The target was a STAS domain-containing protein from Bacteroidota.

Target sequence: MLLIERTSHDDLKVRFRNLTRLTAEKASRLNEDIAGYLESPCRCLNLDMEGIHFIDAKSFDVLVRLHYVLEERGIRLFLRNVSDEIWDLIDLMQLTGTFHIERTQVAPYEVPVPNPYLS

Starting binder sequence: MSAKEIRKMMKKVLKNLGKKTIKELWKELREIYKEIRKIRNEEAAKKLKEEFYKILDKVQEKAFKAKQ

Modelled complex:
Amino acid sequence: MLLIERTSHDDLKVRFRNLTRLTAEKASRLNEDIAGYLESPCRCLNLDMEGIHFIDAKSFDVLVRLHYVLEERGIRLFLRNVSDEIWDLIDLMQLTGTFHIERTQVAPYEVPVPNPYLS
Amino acid sequence: MSAKEIRKMMKKVLKNLGKKTIKELWKELREIYKEIRKIRNEEAAKKLKEEFYKILDKVQEKAFKAKQ
Repeated sequence: MLLIERTSHDDLKVRFRNLTRLTAEKASRLNEDIAGYLESPCRCLNLDMEGIHFIDAKSFDVLVRLHYVLEERGIRLFLRNVSDEIWDLIDLMQLTGTFHIERTQVAPYEVPVPNPYLS
Repeated sequence: MSAKEIRKMMKKVLKNLGKKTIKELWKELREIYKEIRKIRNEEAAKKLKEEFYKILDKVQEKAFKAKQ
């Protein structure tokens, strides 16, 4: 099940409820479930990867396709809270240049503001 | 590298799942994927990629269970 929330005028946040393993089936449902939300203005779709520690390889084909579909509409796909092991997987698949990625932050010693992610 | 040679590399990864570290297996998988991307015949490349995906999922499964 997807949780979809408009967090601002320009931003959608998408999260999988209680998911540790992303499969192609679940990734494909993301395409279906977000379609109605794309009728409203949006510049960034933030896919929250928190808790996900396994992505089956075919899921990447689905995510790459989603990236390009969103790009055609002027929408940036951003992967948030990407764990070290998922980062390594994206890197192995040579997709770090395709996706916009924010890795999971270890709470820094001093962070005066919420982590402003710069691309 | 030929498709046959790439399949030999993939078989070796499978045989070594219990014998090598995750780091070593990742390094081999990265090299295999790079060679698959060099294959010009689209049908052959697609078949190799699908075979590779099954192996990558197995290695990722090993890594996932090691963290439990």

All structures and effects described here were computed, with outcomes judged at the predicted interface rather than measured.

## Candidate 1: K15A

K15A was predicted to be neutral, and the starting design remained the running best. Position 15 lay in the binder's first helix, where neither lysine nor alanine made lasting contact with the target.

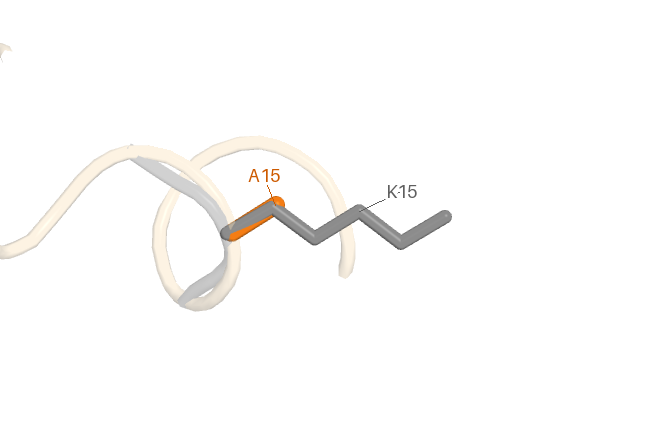
K15A, with the old side chain in gray and the new in orange; target residues are blue in close-ups, but none is near enough to appear here. These views use one predicted model apiece and draw its polar contacts as dashes; some don't hold up in repeat predictions, and the text doesn't count them.

## Candidate 2: F52L, D57S and F64Y

Together, F52L, D57S and F64Y, all in helix 3, were predicted to be deleterious. Leu52 lost the phenylalanine's contact with target Leu92. Ser57 touched target Phe54 but gave up the aspartate's hydrogen bond to the target backbone at Ala57. Phe64 had rested against target Arg21, His53 and Phe54, whereas Tyr64 kept only His53. Binder Tyr53 also lost its hydrogen bond to target Asp61. Any of these changes could have contributed.

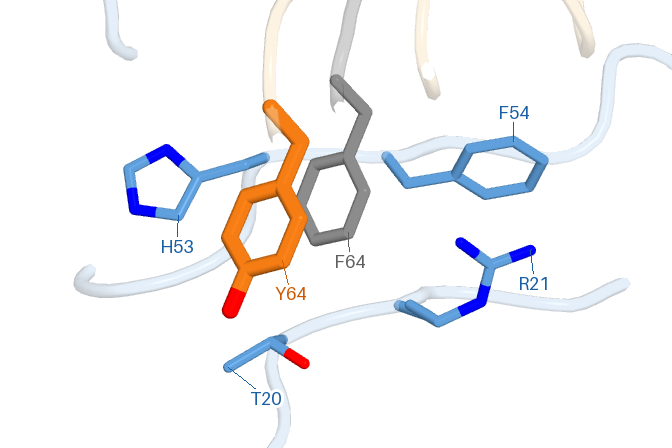
F64Y beside target Thr20, Arg21, His53 and Phe54.

## Candidate 3: R30H, Y33F and F52Q

The combination of R30H, Y33F and F52Q scored level with the running best and was not retained. In helix 2, His30 exchanged a salt bridge with target Asp91 for contact with target Leu92, and Phe33 lay against Leu92 where the tyrosine had met target Met93. Gln52 made no lasting contact. The two rings may have compensated for Phe52 by covering the leucine it had left.

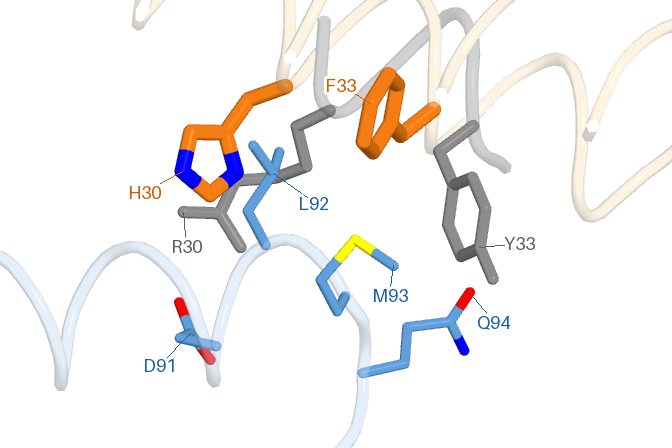
Y33F and R30H with target Asp91, Leu92, Met93 and Gln94.

## Candidate 4: F52N and D57A

Pairing F52N with D57A produced a large predicted loss. The complex could not be modelled reliably, so the new contacts were unknown. The mutations removed both the ring that had met target Leu92 and the carboxylate that had bonded to the target backbone at Ala57, and their effects could not be separated.

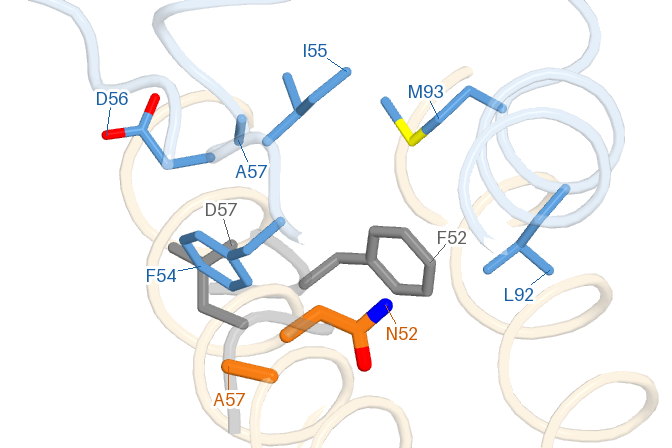
D57A and F52N with target Asp56, Ala57, Leu92 and neighbouring residues.

## Candidate 5: R37M and K67R

With R37M and K67R, predicted affinity increased, and this candidate became the running best. Met37, in helix 2, only grazed target Gln94, to which the arginine had been hydrogen-bonded. Near the end of helix 3, Arg67 preserved the salt bridge with target Glu85 and also lay against and hydrogen-bonded to target His53, plausibly because its broad guanidinium group could serve two partners. Binder Ile22, Lys23 and Trp26 also gained contacts with the target's C-terminal tail. Neither mutation could be credited alone.

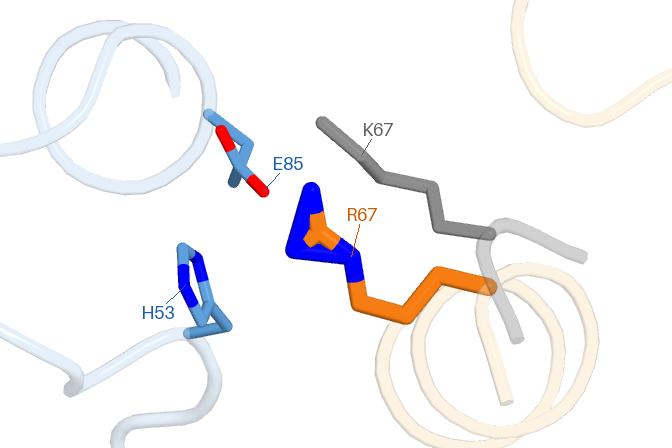
K67R with target His53 and Glu85.

## Candidate 6: K23S, W26L and K34E

K23S, W26L and K34E, all in helix 2, were jointly predicted to be neutral and were set aside. Ser23 no longer reached target Leu118 and Ser119. Trp26 had spanned target Asp88, Leu89, Leu92 and Tyr117, of which the smaller Leu26 retained only Leu92. Position 34 stayed at the fringe of target Gln94 despite its reversed charge. The lost contacts therefore appeared dispensable in this combination.

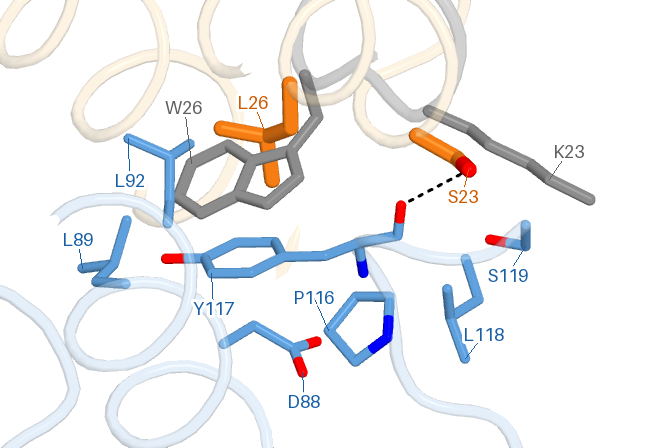
W26L and K23S with target Asp88, Leu89, Leu92 and Pro116 to Ser119.

## Candidate 7: K34R

K34R scored above the running best and was carried forward. The arginine, like the lysine before it, had only marginal contact with target Gln94, so the contacts did not explain the gain.

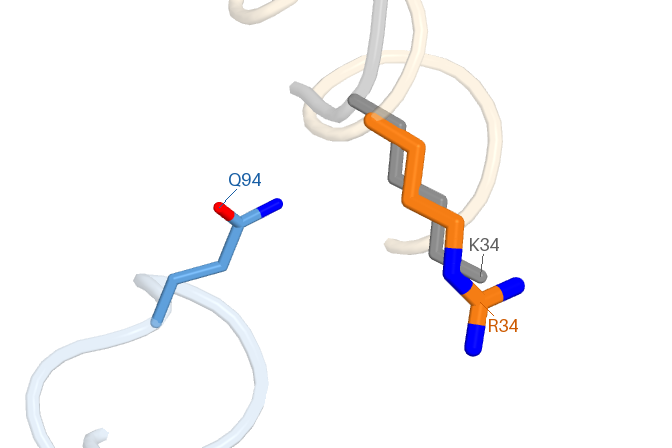
K34R near target Gln94.

## Candidate 8: I22M

I22M decreased predicted affinity. In helix 2, Ile22 had sat against target Pro116 and Tyr117, but methionine reached only the tyrosine. Binder Leu56 also lost contact with target Met93. The compact, branched isoleucine may have fitted the target's tail better than a flexible chain did.

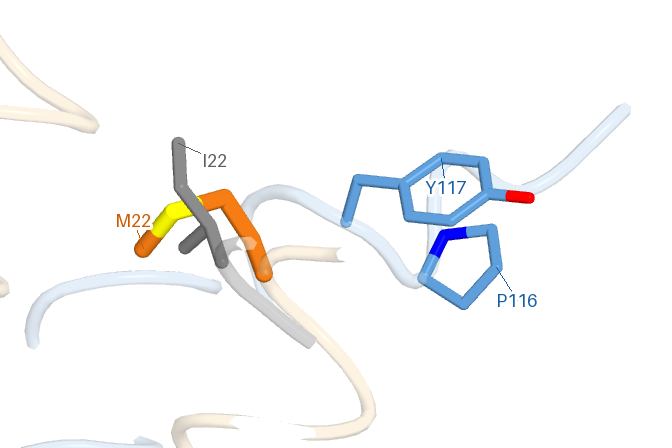
I22M with target Pro116 and Tyr117.

## Candidate 9: F52M

F52M was predicted to be strongly deleterious. Methionine scarcely reached target Leu92, and the disturbance spread: binder Ile22 and Trp26 parted from target Tyr117, and binder Tyr53 lost its hydrogen bond to target Asp61. The rigid ring may thus have helped position helices 2 and 3, although candidate 3 had tolerated glutamine here alongside two other mutations.

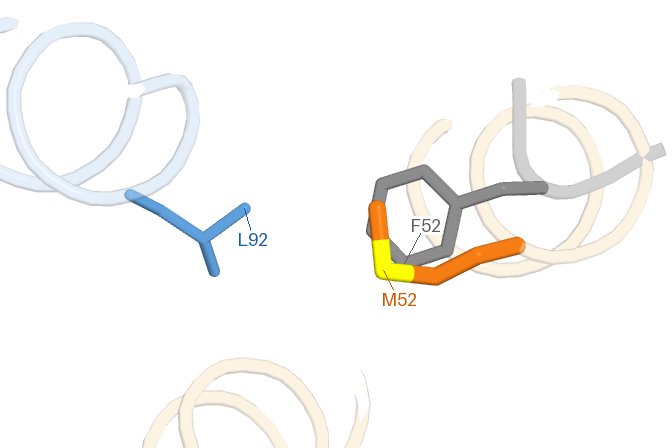
F52M beside target Leu92.

## Candidate 10: R30K, Y33F and F64E

R30K, Y33F and F64E together scored below the running best. Lys30 and Phe33 kept their predecessors' contacts along target Asp91 to Gln94. Glu64 replaced the ring's broad coverage of target Thr20, Arg21, His53 and Phe54 with a salt bridge to Arg21 and a hydrogen bond to His53. Meanwhile, binder Arg67 lost its own bond to His53, and binder Tyr53 its bond to target Asp61. The new polar contacts may not have made up for these losses.

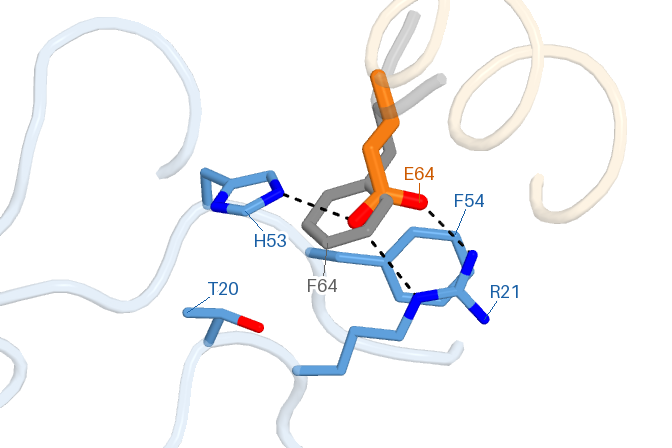
F64E with target Thr20, Arg21, His53 and Phe54.

## Candidate 11: I22F and R30H

Combining I22F with R30H gave a predicted loss. Phe22 held neither target Pro116 nor Tyr117, while His30 still touched target Asp91 and Leu92 but formed no salt bridge. Since R30H had been tolerated in candidate 3 and I22M had been unfavourable alone, position 22 was a plausible, though unproven, cause.

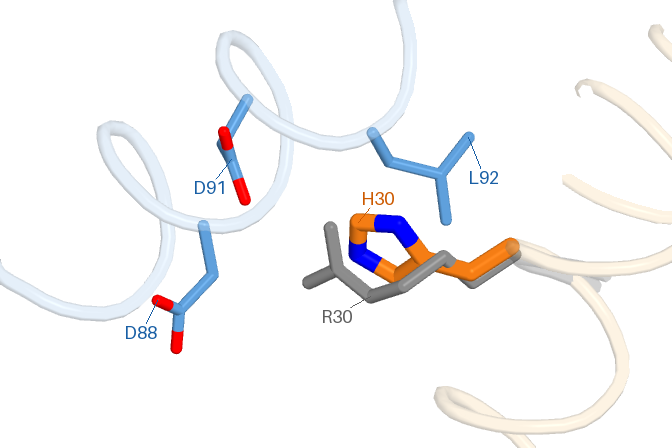
R30H with target Asp88, Asp91 and Leu92.

## Candidate 12: R30K

Alone, R30K left predicted affinity essentially unchanged and was not adopted. Lysine preserved the salt bridge with target Asp91 and the contact with target Leu92, suggesting that either long, positive side chain sufficed. Binder Leu56 again parted from target Met93, so that change alone was unlikely to explain the earlier losses.

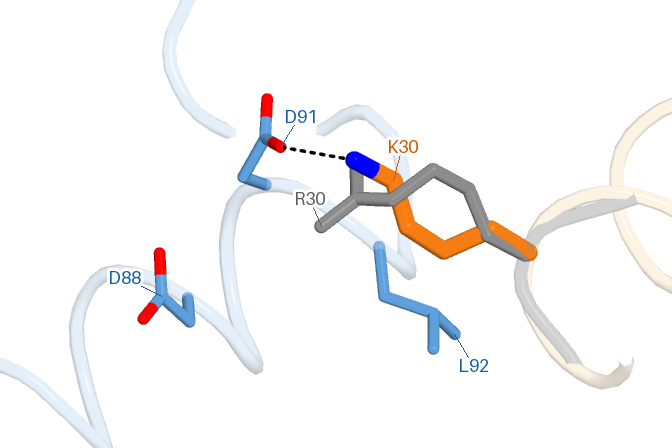
R30K with target Asp88, Asp91 and Leu92.

## Candidate 13: F52A

F52A sharply decreased predicted affinity. Alanine did not reach target Leu92, binder Ile22 and Trp26 lost target Tyr117, and binder Tyr33 lost target Gln94. As with methionine, the effects extended well beyond the site, consistent with Phe52 supporting the surrounding interface in this design.

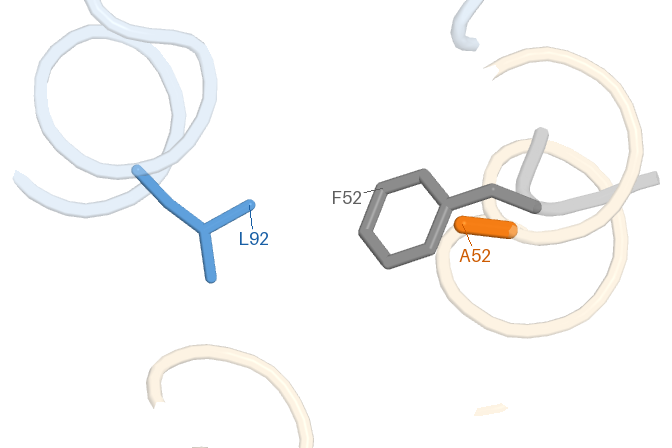
F52A beside target Leu92.

## Candidate 14: L56Y, E61D and F64E

L56Y, E61D and F64E, all in helix 3, were together predicted to be beneficial and formed the new running best. Leu56 had touched target Leu89 and Met93. Tyr56 kept Leu89, reached target Asp56 and Ala57, and hydrogen-bonded to the target backbone at Ile55, a bond no leucine side chain could make. Binder Asp61 retained the salt bridge with target Arg21 but left target Phe54, while Glu64 added a second bridge to Arg21 and kept contact with Phe54.

The gain came even though binder Trp26 and Tyr33 withdrew from target Leu92. F64E had also been part of the loss in candidate 10, so its value may have depended on its partners, or they may have outweighed it.

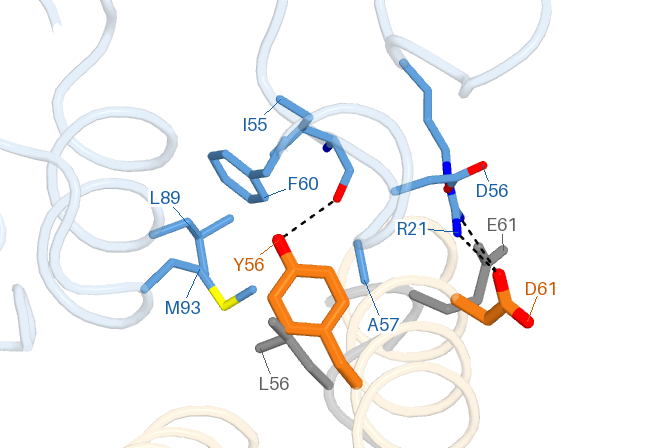
L56Y and E61D with target Arg21, Ile55, Asp56, Ala57, Leu89 and nearby residues.

## Candidate 15: D57Y

D57Y scored far below the running best. Binder Asp57 had hydrogen-bonded to the target backbone at Ala57, despite lying close to the like-charged target Asp56. Tyrosine removed that repulsion but lost the bond and only brushed target Arg21 and Asp56. Binder Tyr53 also lost hold of target Lys58 and Asp61. A short carboxylate accepting a backbone hydrogen bond probably mattered more than the unfavourable charge pairing.

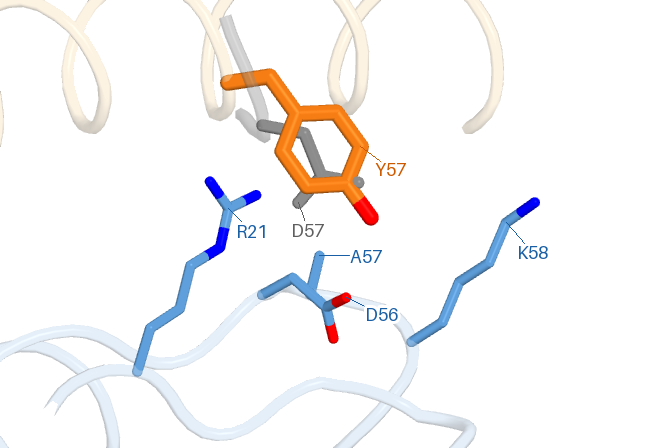
D57Y with target Arg21, Asp56, Ala57 and Lys58.

## Candidate 16: R30Y, D57T and D61F

A large predicted loss followed R30Y, D57T and D61F. No dependable binding arrangement emerged, leaving the new contacts unknown. The mutations removed the charges behind the salt bridges from binder Arg30 to target Asp91 and from binder Asp61 to target Arg21, and replaced the backbone-bonding Asp57. Their individual costs remained unresolved.

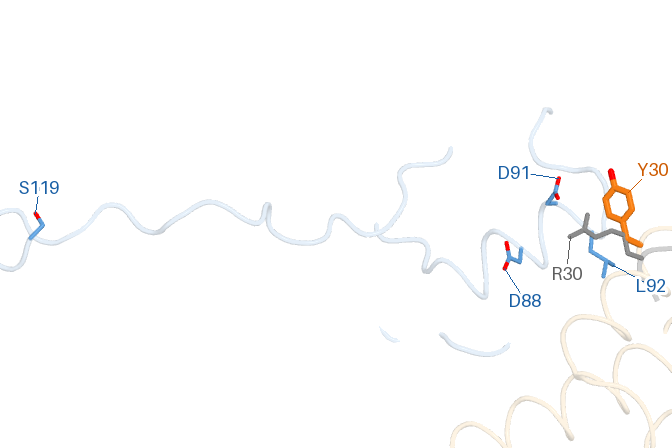
R30Y with target Asp88, Asp91, Leu92 and Ser119.

## Candidate 17: Q60M and E64S

Q60M with E64S was predicted to be highly deleterious, and the complex could not be placed with confidence. Binder Gln60 had lain against target Arg21 and Phe54 and hydrogen-bonded to the target backbone at Ile55, while Glu64 had formed a salt bridge with Arg21. Methionine lacked the amide and serine the charge, so either mutation might have destabilised the interface.

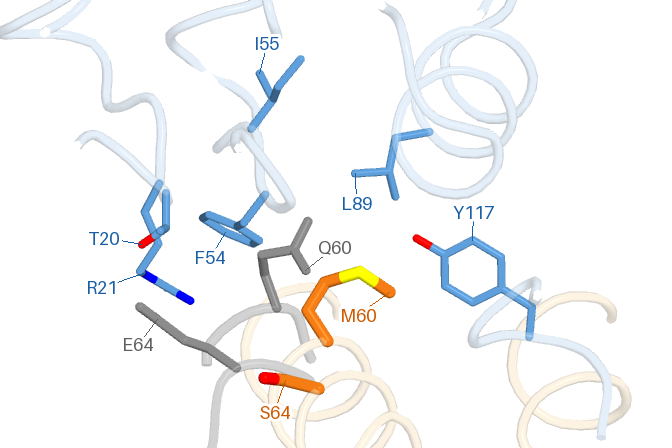
Q60M and E64S with target Arg21, Phe54, Ile55 and surrounding residues.

## The resulting design and the target's preferences

Candidate 14 was the best design overall. It carried K34R, R37M, L56Y, E61D, F64E and K67R, had a confidently modelled interface, and scored far above the starting design.

Final binder sequence: MSAKEIRKMMKKVLKNLGKKTIKELWKELREIYREIMKIRNEEAAKKLKEEFYKIYDKVQDKAEKARQ

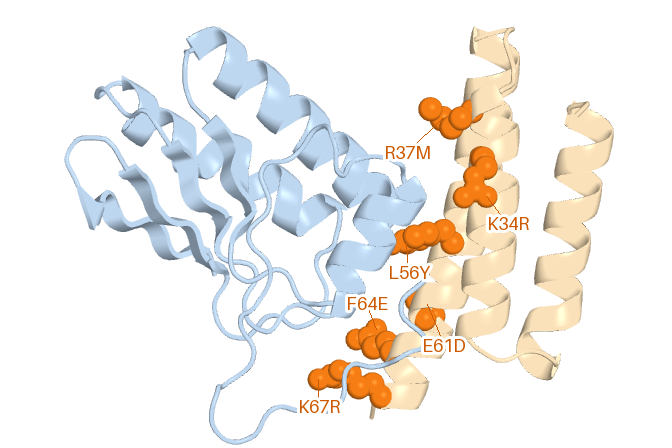
The final complex, with the target in pale blue, the binder in pale orange and the side chains that differ from the start as orange spheres.

The predictions favoured a binder whose third helix hydrogen-bonded to the target backbone at Ile55 and Ala57, through Tyr56, Gln60 and a short carboxylate at position 57. Around this centre, binder Tyr53 bonded to target Asp61, acidic residues at binder positions 61 and 64 paired with target Arg21, and binder Arg67 linked target His53 and Glu85. Most of these assignments rested on contacts or combined mutations rather than isolated tests.

On helix 2, the favoured design covered the target's hydrophobic Leu89 and Met93 with aromatic residues at positions 26 and 33, although leucine at 26 was tolerated in one combination. Either arginine or lysine at position 30 suited target Asp91. Isoleucine was preferred at binder position 22 and arginine at 34, the latter for no evident reason.

The predictions argued most clearly against replacing binder Phe52 alone with a smaller or more flexible residue, even though it made no steady target contact in the final model. They also disfavoured replacing binder Asp57, which accompanied a loss every time, and removing several polar anchors at once.